The target is the bacterial large ribosomal subunit protein uL30.

Target sequence: MSEQTPARRHKPSAASAPKGPTLKVTLVRSVIGYNRKQGEIVKGLGLRKIGHTVEVLDHPAMRGMIQKVRHMVTVADA

Starting binder sequence: SIDFPVTFIDEHDGQKIEYIVEKKGDNVTVTINFKNPVDPKDITEDDMENAAEERAIVFGLAPGSYDITVIANFKDGTVKTLVLPKEDD

The two are predicted to dock like this:
């Protein structure tokens, strides 16, 4: 059983199990044609492809970010 | 029935995008013309794929059923091209 800290990962592989309730956020619109800050929020949430879903912590700061891109995503409670 | 090519203008927050969807048999071309300055480095291949599939769906072209060529034309003269081959089912 090796205790190790791998080099900085390129992709998240360790499941970051959120503490507390989560939201399922699905990208439903392309970022093209929206302002750059909205695109940055979408990508910062981990959303890449239309139809793909990420789980994020249901936290007021996270809901604030999601609200700024509400027209580009759908949200469901996990 | 849809007569290709079809042009669609999308405008949000003062940003204007012209989409041209052309279909010749199983080959689809989606052209994305940026009418405002956009840094090409801000537009990833995923962004282009998403936009092209979104536009194709609007005109009844099922995802994965066509070979799609995506052409993004930027105001600075940059052209980015992406090919999305159809999927084998």
């Amino acid at each position: 059983m090796s205790e190790q800290t791998p080099a900085r990962r390129h992709k998240p592989s360790a499941a970051s199990a959120p503490k507390g309730p989560t939201l399922k956020v699905t990208l439903v619109r392309s970022v093209i044609g929206y302002n750059r800050k909205q695109g940055e929020i979408v990508k910062g949430l981990g959303l890449r492809k239309i139809g793909h879903t990420v789980e994020v912590l249901d936290h007021p700061a996270m809901r604030g970010m999601i609200q700024k891109v509400r027209h580009m995503v759908t949200v469901a409670d996990a | 029935s849809i007569d290709f090519p079809v042009t669609f203008i999308d405008e949000h927050d003062g940003q204007k995008i012209e989409y041209i969807v052309e279909k010749k048999g199983d080959n689809v071309t989606v052209t994305i013309n940026f009418k405002n300055p956009v840094d090409p480095k801000d537009i990833t291949e995923d962004d282009m794929e998403n936009a092209a599939e979104e536009r194709a769906i609007v005109f009844g072209l099922a995802p994965g059923s066509y070979d799609i060529t995506v052409i993004a034309n930027f105001k600075d003269g940059t052209v980015k091209t992406l090919v999305l081959p159809k999927e084998d089912d």

All structures and changes in binding described here are computed predictions, not laboratory measurements.

The first trial makes the mutation I17T in the binder's second strand, where the isoleucine rests against target loop residues I32 and G33. The change is predicted to improve binding, and this variant becomes the template, the design on which further mutations are made. Threonine only grazes the same residues, while binder H12 leaves target G33 and gains a hydrogen bond to target Y34. A smaller side chain may let the strands settle more comfortably against this loop.

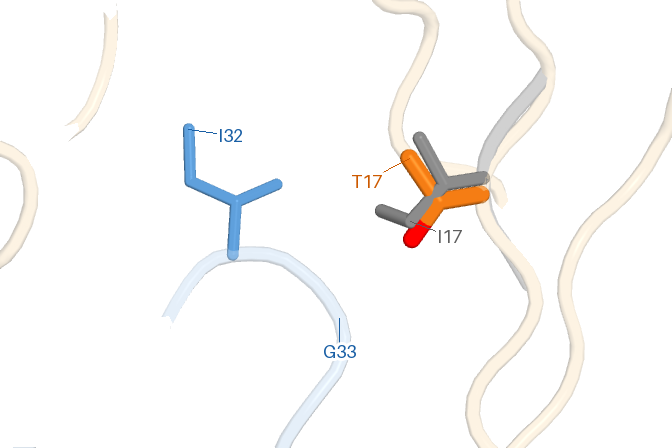
I17T beside target I32 and G33, with the old side chain in gray, the new one in orange and target residues in blue. In every panel, a dashed line is a polar contact in that particular model; a bond that most other predictions lack is treated as absent in the text.

E54R alters a glutamate in the binder's first helix that lies against target R29, forms a salt bridge with it and hydrogen bonds to the backbone of target S30. The result is a large predicted loss, and the template stands. The variant cannot be placed reliably on the target. Arginine probably puts positive charge beside target R29 while removing the acceptor for the backbone hydrogen bond.

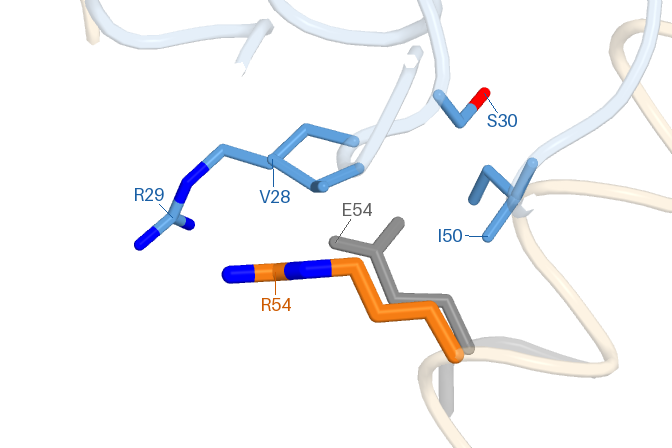
E54R with target V28, R29, S30 and I50.

F34L+E54K changes the same glutamate along with a phenylalanine in the binder's third strand that touches target I32. The pair is predicted to impair binding and is dropped. No dependable binding arrangement emerges. Lysine repeats the charge reversal and leucine may cover target I32 less fully, but their effects cannot be separated here.

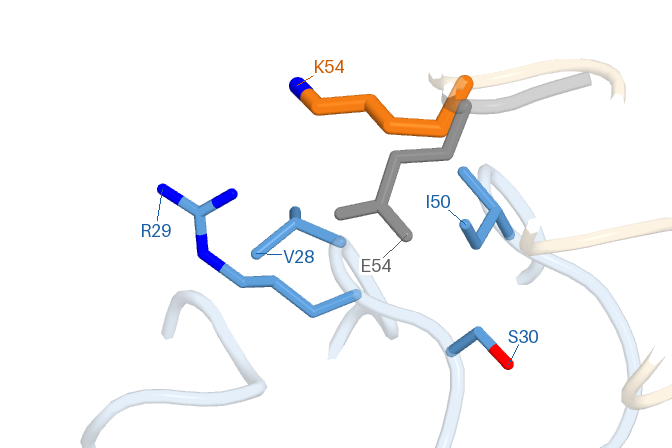
E54K with target V28, R29, S30 and I50.

In the binder's first strand, H12M replaces a histidine that leans on target Y34 and hydrogen bonds to it. Predicted binding falls sharply, so the histidine stays. The variant's position on the target is uncertain. Flexible, largely nonpolar methionine is presumably a poor substitute for a ring that offers both a flat surface and hydrogen-bonding nitrogens.

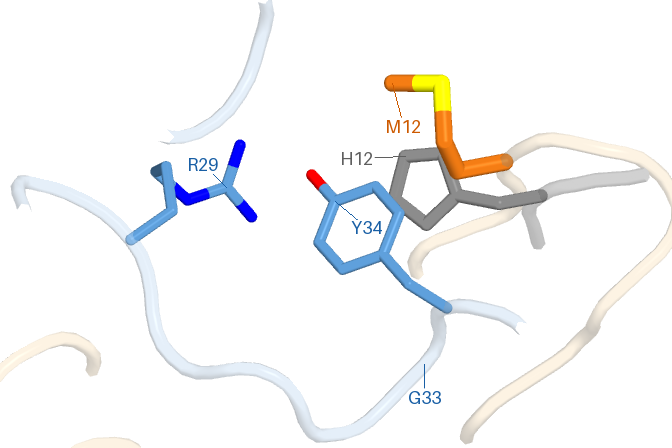
H12M near target R29, G33 and Y34.

E54D shortens by one carbon the acidic side chain that meets target R29 and the backbone of target S30. This brings a predicted loss, and glutamate is retained. Aspartate still forms the salt bridge with target R29, but the close packing and the backbone hydrogen bond are gone. Negative charge alone thus appears insufficient: the side chain also needs the reach to engage the loop.

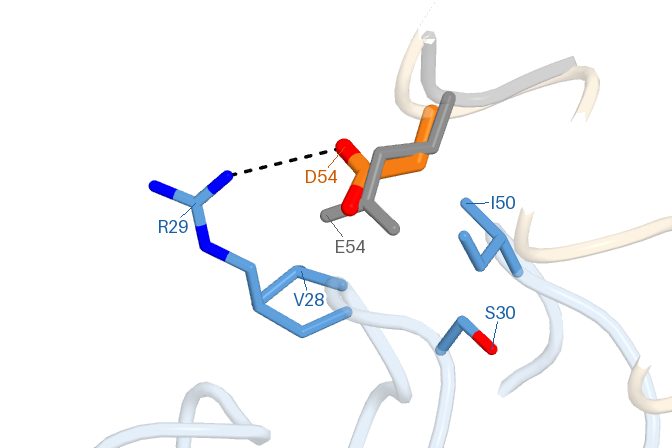
E54D with target V28, R29, S30 and I50.

The next trial, N50Y, concerns an asparagine on the binder's first helix. It nestles among target S30, K49 and I50 and hydrogen bonds to the backbone of target R48 and I50. The mutation is predicted to impair binding severely and is discarded. No trustworthy complex is obtained. Tyrosine is probably too bulky for this niche, and it cannot reproduce the donor and acceptor geometry of a compact amide.

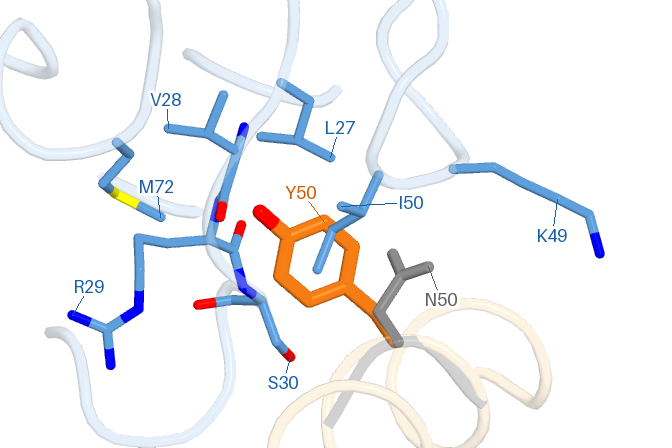
N50Y, overlaid on the template's pose, among target L27, V28, R29, S30, K49, I50 and M72.

D42F lies in a binder loop facing a target helix. The aspartate touches target R36 and forms a salt bridge with it, while its backbone hydrogen bonds to target K43. A predicted gain follows, and the template takes up F42. The ring spreads across target R36, G39, E40 and K43, and the backbone hydrogen bond survives. Binder D39 now pairs with target R36, although a salt bridge from binder D10 to target R29 and the hydrogen bond from binder H12 to target Y34 disappear. The glycine likely leaves a shallow hollow, walled by the carbon stems of its charged neighbours, that suits an aromatic ring.

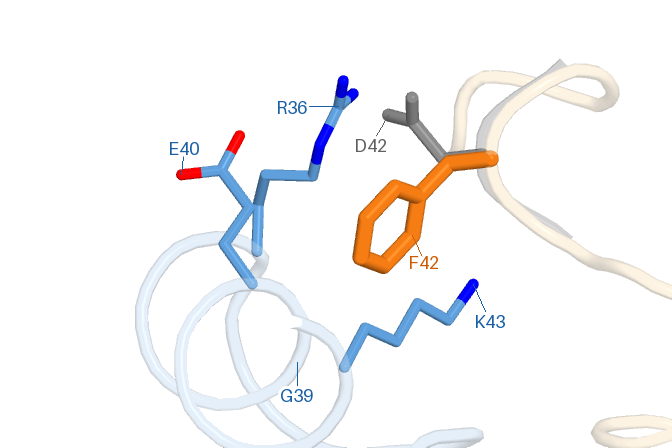
D42F against target R36, G39, E40 and K43.

D39Q removes the charge from the binder loop residue now paired with target R36. It is predicted to impair binding and is not kept. Glutamine finds no lasting partner, and binder F42 loses its contact with target G39 and E40 as well as its backbone hydrogen bond to target K43. The salt bridge seems to help hold the loop where the ring can lie against the helix.

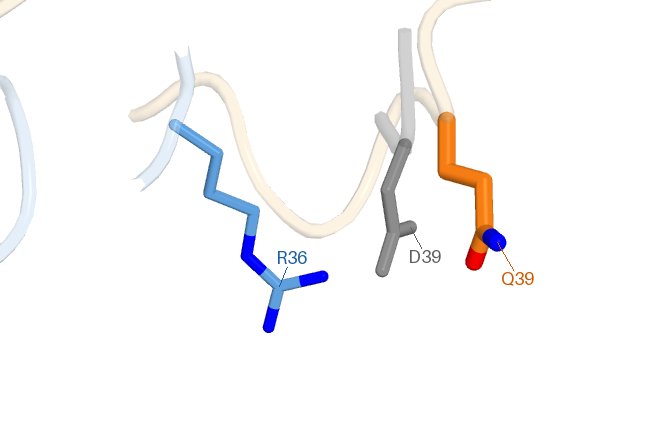
D39Q beside target R36.

F59V+D67N changes positions in the binder's first helix and fourth strand, neither of which is in steady contact with the target. Together they yield a predicted gain, and both enter the template. The new residues also stay off the interface. Elsewhere, binder Y19 comes to rest on target I32, and binder D46 loses its salt bridge to target R48. The effect may be indirect, and it cannot be assigned to either mutation alone.

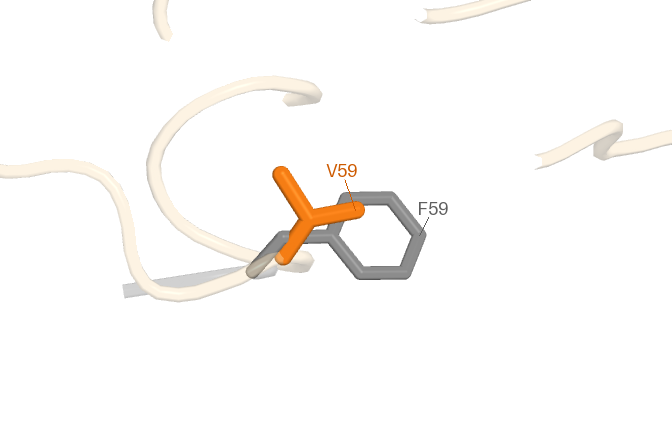
F59V, with no target residue near enough to be drawn.

F42Q+E54H replaces both the ring lying across target R36, G39, E40 and K43 and the glutamate, which in this template touches target R29 and I50 and hydrogen bonds to the backbone of target S30. The predicted loss is large, and neither mutation is adopted. The variant has no reliable placement on the target. Weakening separate anchors at once is a plausible cause, though the share of each is unknown.

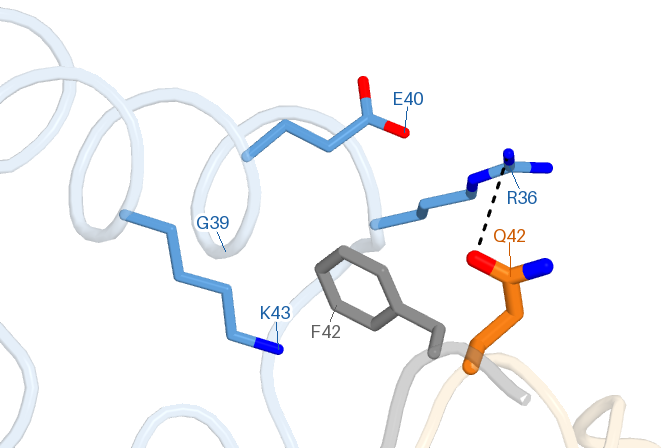
F42Q with target R36, G39, E40 and K43.

On the binder's second strand, Q15Y exchanges a glutamine that rests against target N35. The substitution is predicted to impair binding, leaving the template as it is. Tyrosine touches the same asparagine, so the contacts do not explain the difference.

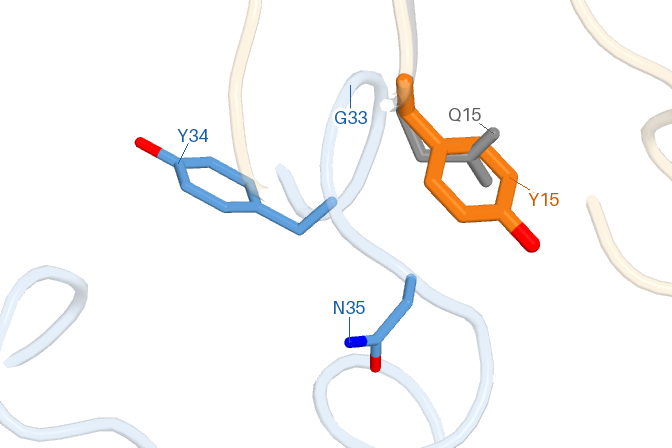
Q15Y near target G33, Y34 and N35.

N50M returns to the binder asparagine that sits among target S30, K49 and I50 and bonds to the backbone of target R48 and I50. A large predicted loss results, and the asparagine remains. Methionine lies against target L27, S30, V31 and R48, without the backbone hydrogen bonds. The wider interface shifts too: among other changes, binder E53 meets target I50, while binder Y19 leaves target I32 and binder D39 parts from target R36. Taken with N50Y, this suggests that extra nonpolar surface cannot replace an amide matched to the target's backbone.

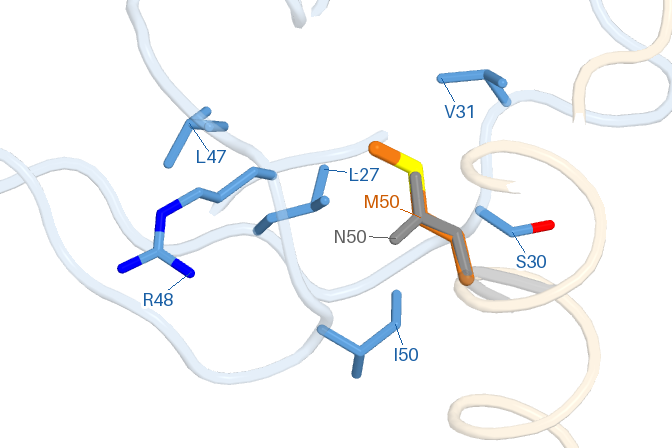
N50M, with the earlier binder overlaid on the new pose, among target L27, S30, V31, L47, R48 and I50.

D13T+D47F replaces two binder aspartates. D13, in a loop, hydrogen bonds to target Q38. D47, in the first helix, lies against target V31 and I32, forms a salt bridge with target K43 and bonds through its backbone to target S30. The combination is predicted to impair binding greatly and is set aside. Its binding geometry is unresolved. Lost polar partners and crowding by the ring could both contribute, but the trial isolates neither.

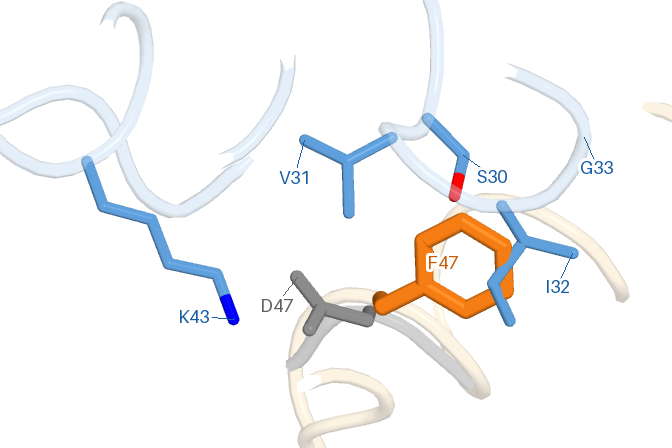
D47F, overlaid on the template's pose, with target S30, V31, I32, G33 and K43.

F34S puts a small polar residue in place of the binder's third-strand phenylalanine, which presses on target I32. The outcome is a large predicted loss, so the template keeps F34. Serine scarcely reaches target I32, and binder Y19 and D47 also lose contact with that residue. New interactions appear, including binder H12 against target H71, but evidently do not compensate. The ring probably supports the whole hydrophobic socket around the target isoleucine.

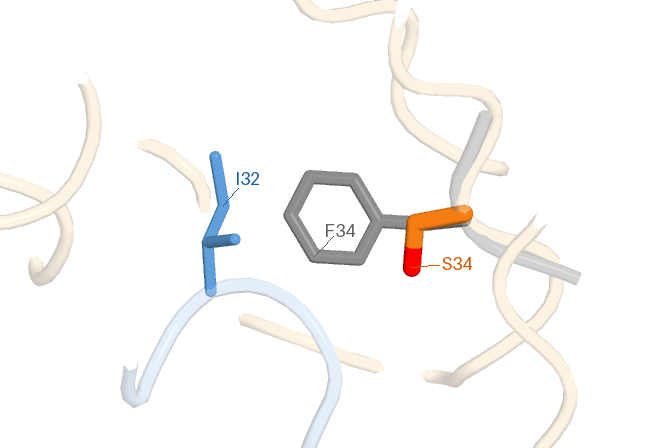
F34S beside target I32, with the earlier binder overlaid on the new pose.

I2P falls in the loop at the binder's amino terminus, where the isoleucine has no persistent contact with the target. It is predicted to improve binding and joins the template. Proline makes no such contact either. It may stiffen the end of the chain, but the interface offers no explanation for the gain.

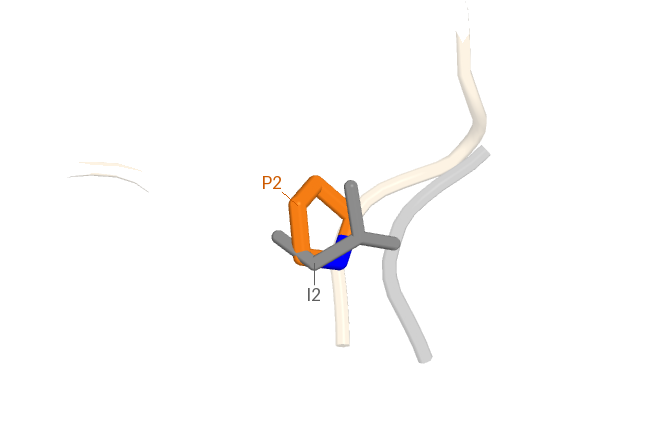
I2P, with no target residue close enough to show.

V6M changes a valine in the binder's first strand that does not steadily touch the target. Predicted binding is essentially unchanged, and the mutation is not carried forward. Methionine likewise stays clear of the target, which may be why the exchange is tolerated.

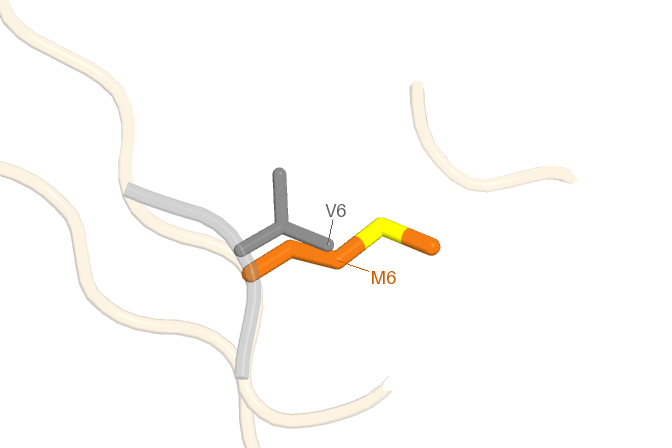
V6M, with no target residue within drawing distance.

A62K adds a positive charge at a binder loop alanine with no regular partner on the target. The change is about neutral in the prediction, and the template retains alanine. Lysine finds no partner either, so its charge probably matters little to the interface.

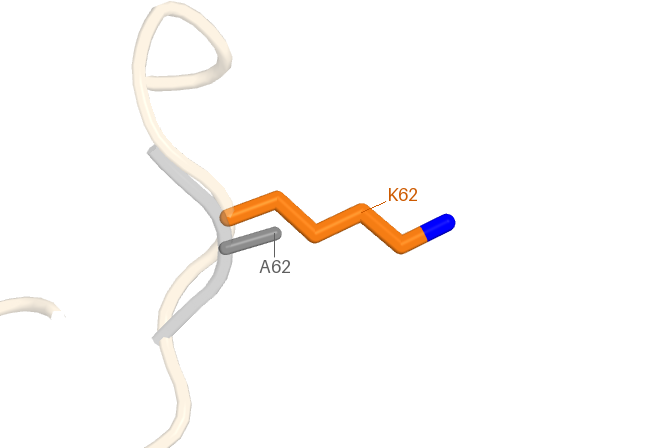
A62K, with no target residue near enough to appear.

The best design overall carries I2P+I17T+D42F+F59V+D67N. It shows a large predicted gain over the starting binder, and its interface is modelled with confidence.

Final binder sequence: SPDFPVTFIDEHDGQKTEYIVEKKGDNVTVTINFKNPVDPKFITEDDMENAAEERAIVVGLAPGSYNITVIANFKDGTVKTLVLPKEDD

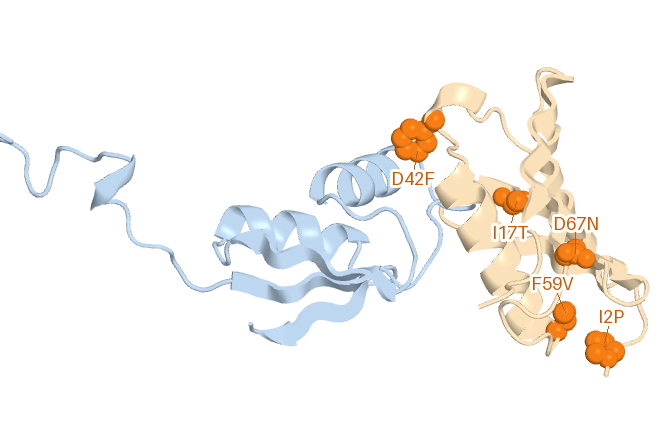
The final complex, with the target in pale blue, the binder in pale orange and side chains that differ from the start as orange spheres.

The predictions favor a binder that encloses target I32 in a hydrophobic socket, built here from binder Y19, I32, F34, I43 and A51, with a large nonpolar residue at position 34. Beside it, they favor polar groups fitted to the target's loop backbone: a compact amide at binder position 50 and a full-length glutamate at 54. On the target helix, an aromatic ring at binder position 42 suits the patch around target G39, supported by an acid at binder position 39 that pairs with target R36. Binder D47 and E49 complement target K43 and K49, though neither is tested alone. Along target G33 to N35, the preferred binder residues among those tried are histidine at 12, glutamine at 15 and the small threonine at 17.

In the binder, the predictions argue against a basic or shortened side chain at 54, a bulky or nonpolar one at 50, a small polar one at 34, loss of the charge at 39, methionine at 12 and tyrosine at 15. Added hydrophobic surface is favored where it covers the target helix while the backbone hydrogen bond survives, and disfavored where it displaces hydrogen bonds to the target's loops.